# Designing a minibinder against TraJ

The target is TraJ, a regulator of IncF plasmid conjugative transfer in Escherichia coli. The binder is a 69-residue helical miniprotein.

Target sequence: MYPMDRIQQKHARQIDLLENLTAVIQDYPNPACIRDETGKFIFCNTLFHESFLTQDQSAEKWLLSQRDFCELISVTEMEAYRNEHTHLNLVEDVFIQNRFWTISVQSFLNGHRNIILWQFYDAAHVRHKDSYNQKTIVSDDIRNIIRKGK

Starting binder: MTEEEEKEFEKRAKEYVEELKEKYGAENLINAMSYLKVHFQELLLKQGKPFEEAFEEAKERLDAVLAEN

The site on TraJ includes a loop from Glu37 to Lys40 and a largely helical stretch from Ser58 to Tyr81. Initially, the binder's Asn31, Tyr35, Leu62 and Leu66 gather around target Leu64, while its Val65 and Glu68 lie by target Glu60 and Lys61.

All structures and outcomes here are computed predictions, with no experimental verification. Each step is compared with the parent sequence, the best design up to that point.

## 1. Asn31Glu and His39Ser

This pair is predicted to destabilize the complex. Binder Asn31 hydrogen-bonds to the target backbone at Leu64 and Gln66, whereas His39 only grazes target Thr38. Glutamate cannot donate hydrogen bonds as an amide does, which may matter, but the variant has no reliable pose. Neither substitution is kept.

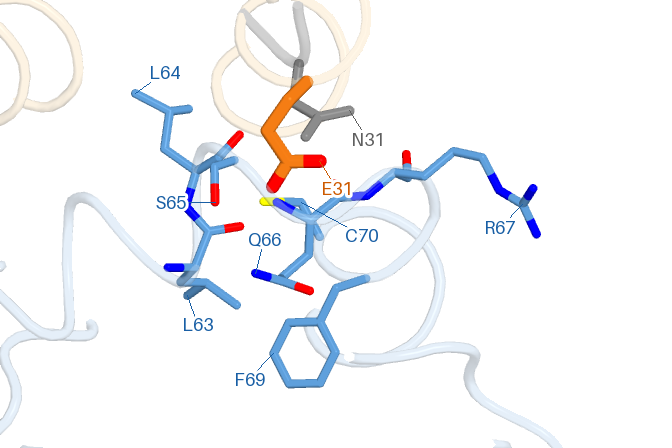
Asn31Glu near target Leu64 and Gln66, with the old side chain gray, the new one orange and target residues blue. Throughout, dashed lines are the polar contacts of just the one model drawn; the text goes by what most predictions agree on, which may be fewer bonds.

## 2. Val38Ile and Leu66Tyr

The modelled interaction gets weaker, and the parent stays. Binder Val38 has no steady partner, while Leu66 rests against target Leu64. Both replacements are larger, so crowding is plausible, though the variant's placement is too uncertain to show it.

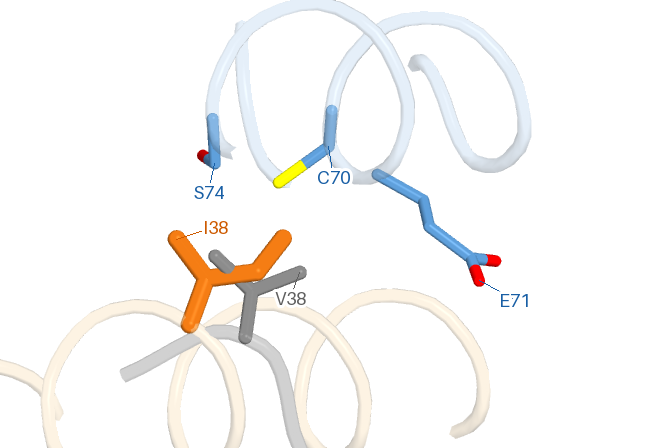
Val38Ile beside target Cys70, Glu71 and Ser74.

## 3. Asn28Glu and Asn31Glu

These substitutions are predicted to impair binding and are dropped. Binder Asn28 only brushes target Leu64, so the backbone hydrogen bonds of Asn31 seem the likelier loss. As in step 1, however, Asn31Glu has a companion substitution and no dependable structure emerges.

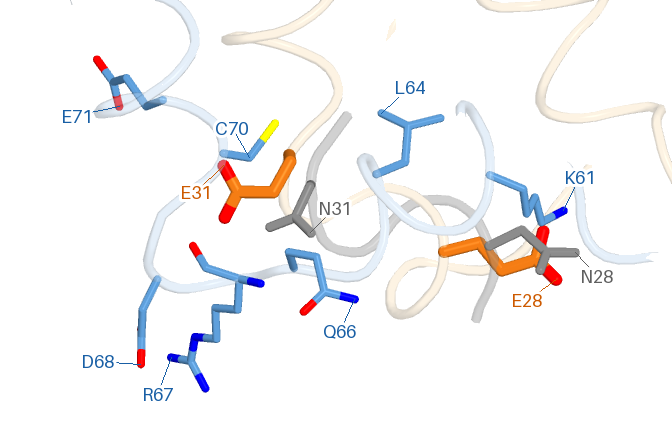
Asn28Glu and Asn31Glu near target Leu64, Gln66 and Asp68.

## 4. Arg61Lys and Val65Ile

Although conservative, this pair is predicted to destabilize the complex and is discarded. In the parent, Arg61 makes marginal contact with target Thr38, and Val65 lies against target Glu60 and Lys61. Isoleucine may fit there less well, but without a trustworthy pose the cause remains open.

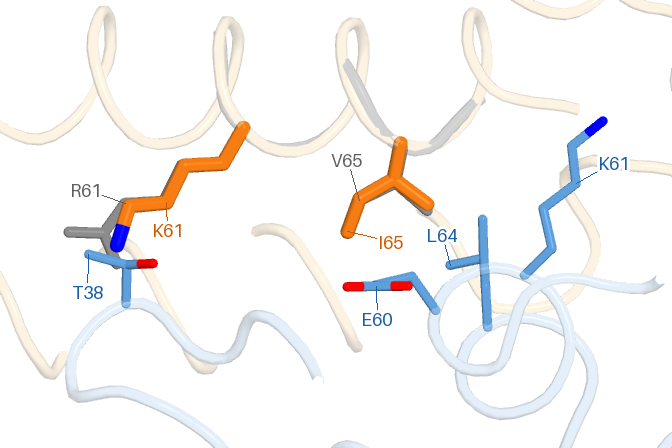
Arg61Lys and Val65Ile with target Thr38, Glu60, Lys61 and Leu64.

## 5. Tyr35Trp and Glu68Asp

The modelled interaction is essentially unchanged. Binder Trp35 keeps the contact with target Leu64 and also reaches Phe69. Asp68 retains a backbone hydrogen bond to target Lys61 and no longer sits near the like-charged Glu60, but gives up the hydrogen bond to Ser58. Gains and losses may cancel, and the parent is retained.

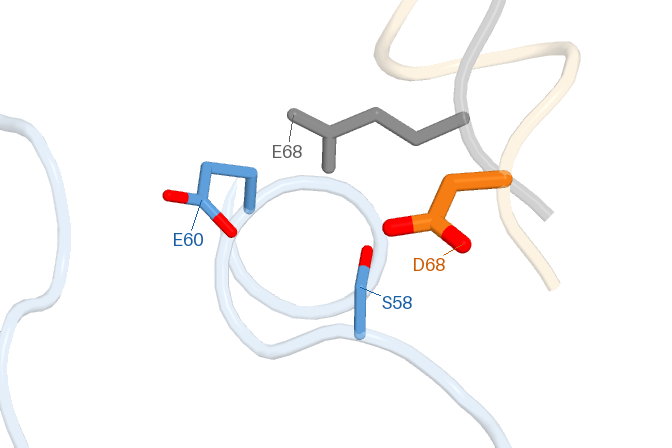
Glu68Asp beside target Ser58 and Glu60.

## 6. Tyr35Phe and Glu42Leu

Together these are predicted to stabilize the complex. Binder Phe35 still meets target Leu64, without needing the hydroxyl. Glu42 had hardly reached target Glu37, whereas Leu42 packs against Thr38. Elsewhere, binder His39 settles against target Gly39, and Gln47 contacts Thr38 and hydrogen-bonds to Glu37.

Removing a negative charge near Glu37 may let the binder's second helix approach this loop, though the substitutions are not tested separately. Both enter the parent sequence.

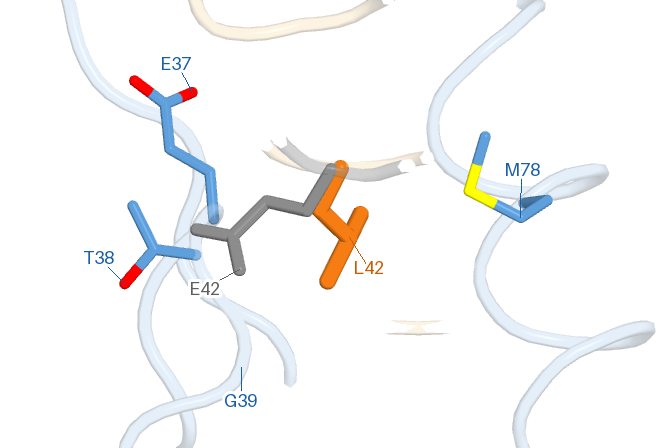
Glu42Leu near target Glu37, Thr38 and Gly39.

## 7. Lys46Ile and Gln47Asn

The modelled interaction gets stronger, and both substitutions are carried forward. Binder Lys46 lay against target Tyr81, and Ile46 touches Glu37 as well. Asn47 trades glutamine's contacts for hydrogen bonds to the target's Glu37 backbone and Arg113, while binder His39 loosens from Gly39. Either the compact hydrophobic side chain or the shorter amide could account for the gain.

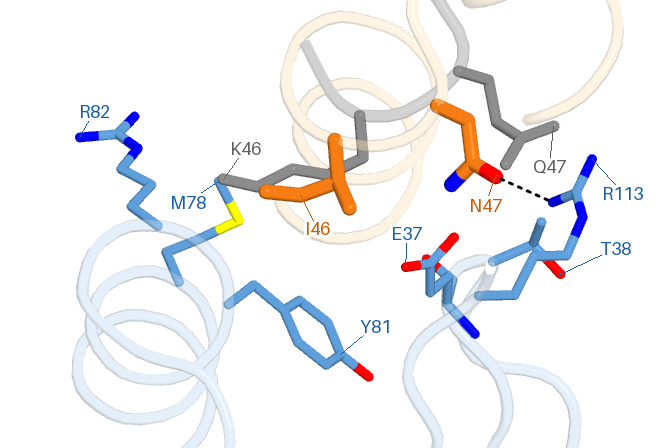
Lys46Ile and Gln47Asn with target Glu37, Tyr81 and Arg113.

## 8. Leu62Phe and Glu68Met

This pair is predicted to impair binding severely and is rejected. Binder Leu62 packs against target Leu64, and Glu68 hydrogen-bonds to target Ser58 and, through backbone, to Lys61. Methionine is a poor substitute for a carboxylate, and phenylalanine needs more room than leucine. No convincing pose is available to distinguish these explanations.

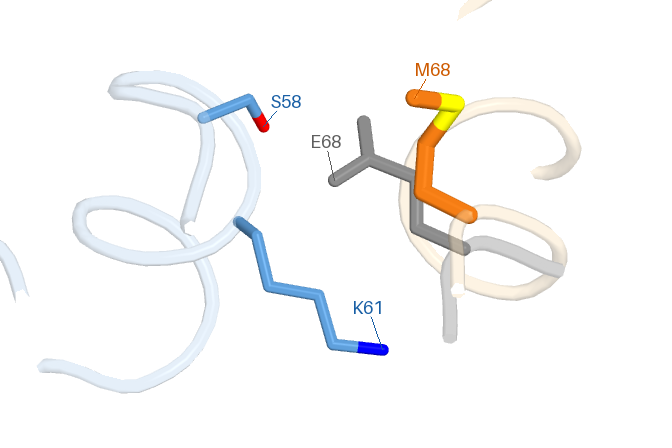
Glu68Met beside target Ser58 and Lys61.

## 9. His39Val and Arg61Asn

The modelled interaction gets much weaker, so the parent stands. Binder His39 only skims the target, but Arg61 now hydrogen-bonds to Thr38, including its backbone, and packs against Thr38 and Lys40. Asparagine may be too short to do the same, although the variant cannot be placed with confidence.

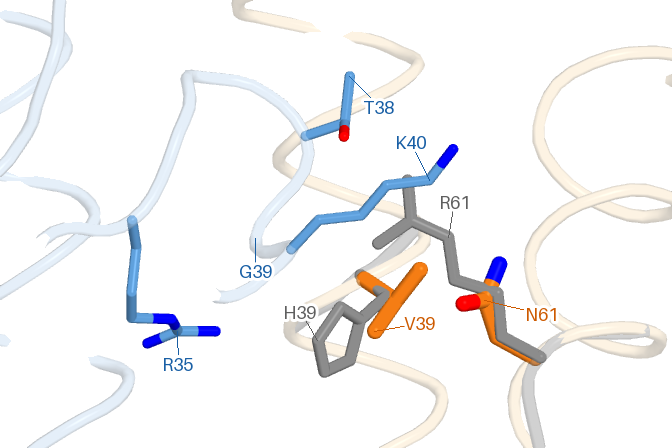
His39Val and Arg61Asn near target Arg35, Thr38, Gly39 and Lys40.

## 10. Leu42Ile and Leu43Glu

These are predicted to destabilize the complex greatly and are not adopted. Both binder leucines rest on target Thr38. Isoleucine branches closer to the backbone, and glutamate brings charge to a packing position near target Glu37. Either could disturb the fit, and the resulting pose is unresolved.

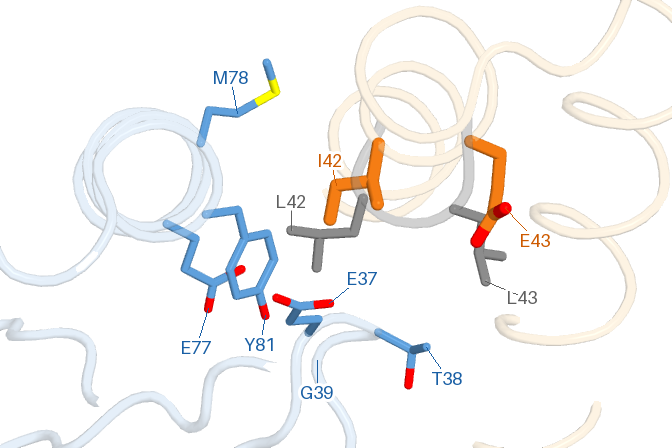
Leu42Ile and Leu43Glu with target Glu37, Thr38 and Met78.

## 11. Asn31Met and Gln41Trp

A large impairment of binding is predicted, and the pair is set aside. Binder Asn31 bonds to the target backbone and touches Leu64 and Phe69, while Gln41 has no stable contact. Methionine cannot reproduce the amide's hydrogen bonds, and tryptophan adds considerable bulk. No reliable pose results. Every replacement of Asn31 so far has fared poorly, though none is tested alone.

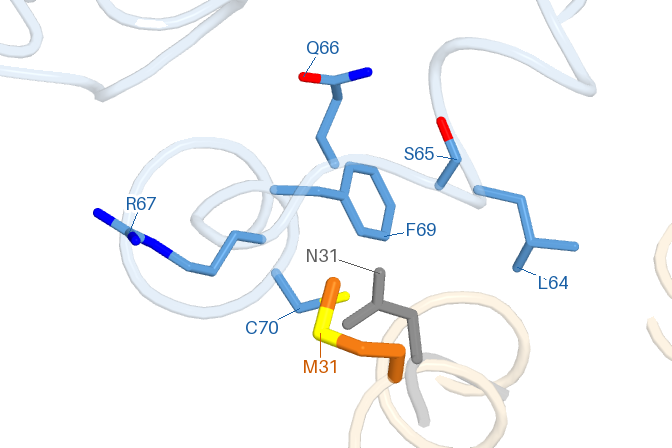
Asn31Met near target Leu64, Gln66 and Phe69.

## 12. Leu62Phe

On its own, this substitution is predicted to destabilize the complex sharply, and it is discarded. Binder Leu62 fits against target Leu64, whereas the phenylalanine variant has no credible placement. The rigid ring probably crowds the interface or the binder's own helices. This alone could explain step 8, leaving the effect of Glu68Met unknown.

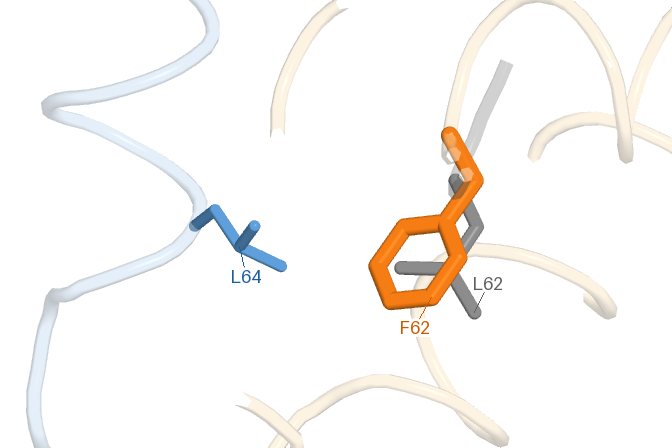
Leu62Phe beside target Leu64.

## 13. His39Tyr and Arg61Asp

The modelled interaction becomes far weaker, and the parent is unchanged. Yet the new contacts look attractive. Binder Tyr39 turns histidine's faint contacts into packing against target Thr38 and Gly39, with hydrogen bonds to Arg35 and the Gly39 backbone. Asp61 replaces a like-charge encounter with target Lys40 by a salt bridge.

Arginine's hydrogen bonds to Thr38 disappear, however. Their loss may outweigh the gains, in keeping with step 9, but the contacts do not settle this.

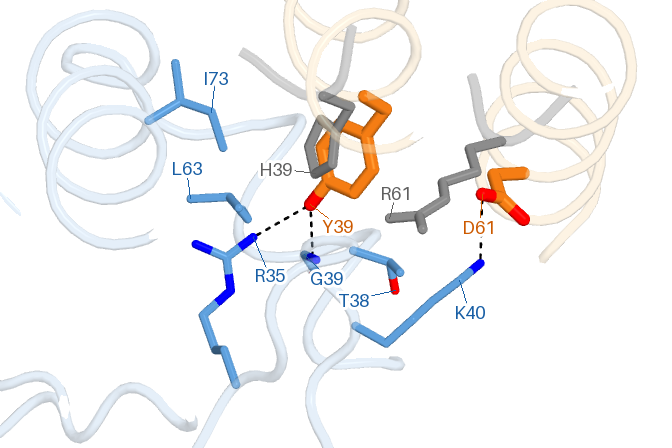
His39Tyr and Arg61Asp with target Arg35, Thr38, Gly39 and Lys40.

## 14. Val38Gly

This single substitution is predicted to improve binding greatly and joins the parent sequence. Binder Val38 only grazed target Glu77, and Gly38 scarcely reaches Ser74. The gains appear elsewhere: binder His39 regains target Gly39 and Ile46 reaches Met78, although Asn31 loses Phe69. Glycine usually costs helix stability, but removing the side chain here probably lets the binder's helix sit closer to the target's.

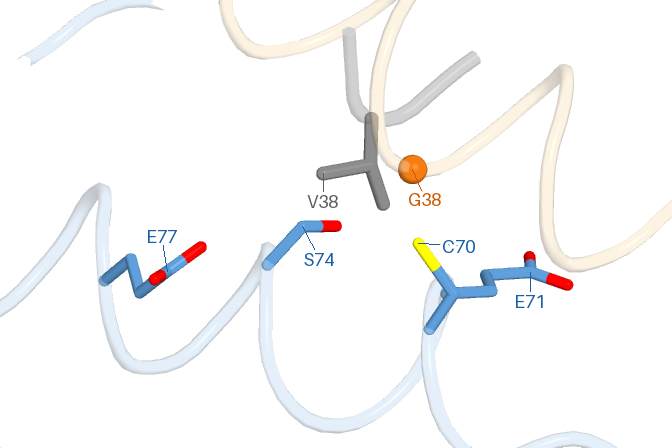
Val38Gly facing target Cys70, Glu71, Ser74 and Glu77.

## 15. Lys37Tyr and Ile46Val

The pair is predicted to destabilize the complex markedly and is not kept. Binder Lys37 has no consistent partner, whereas Ile46 packs against target Glu37, Met78 and Tyr81. The smaller valine may underfill this patch, but with the pose uncertain, the tyrosine cannot be ruled out.

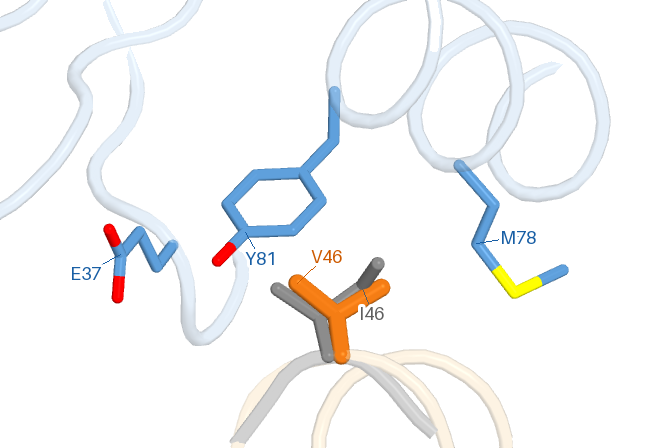
Ile46Val near target Glu37, Met78 and Tyr81.

## 16. Gly38Arg and Glu68Ala

The modelled interaction weakens greatly, and both substitutions are rejected. Arginine puts a long side chain where binder Gly38 faces target Ser74, and alanine cannot keep the hydrogen bond from Glu68 to target Ser58. No firm pose is found. Crowding at position 38 would agree with steps 2 and 14, though Glu68Ala may contribute.

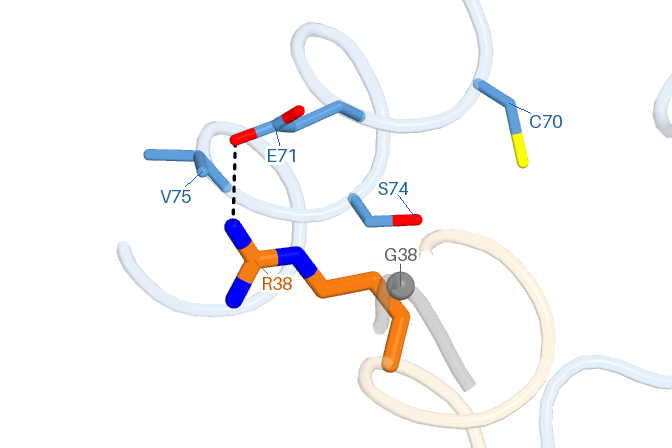
Gly38Arg facing target Cys70, Glu71, Ser74 and Val75.

## What TraJ wants from a binder

The best design comes from step 14 and carries Tyr35Phe, Val38Gly, Glu42Leu, Lys46Ile and Gln47Asn. It is predicted to bind far better than the start, with a confidently modelled interface.

Final binder: MTEEEEKEFEKRAKEYVEELKEKYGAENLINAMSFLKGHFQLLLLINGKPFEEAFEEAKERLDAVLAEN

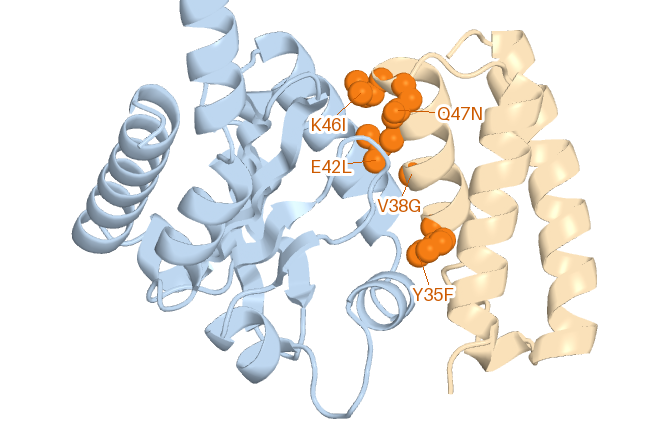
The final complex, with the target pale blue, the binder pale orange and side chains that differ from the start as orange spheres.

The predictions favor a hydrophobic cluster around target Leu64, formed by binder Phe35, Leu62, Val65 and Leu66, with the Asn31 amide bonding to the target backbone. Position 35 appears tolerant of different aromatic rings.

At the target's Thr38 loop, they favor binder Leu42, Leu43 and Asn47 for packing, His39 against Gly39, and the long hydrogen-bond donor Arg61, despite the neighboring target Lys40. Binder Ile46 covers target Glu37, Met78 and Tyr81, with Gln41 and Leu45 also meeting Met78. At the edge, binder Glu68 hydrogen-bonds to target Ser58.

The clearest lessons come from the single substitutions: the predictions favor glycine at binder position 38 and leucine over phenylalanine at 62. More tentatively, since the evidence comes from pairs, they argue against replacing Asn31 or Arg61, shrinking Ile46, or putting charge among the leucines that cover target Thr38.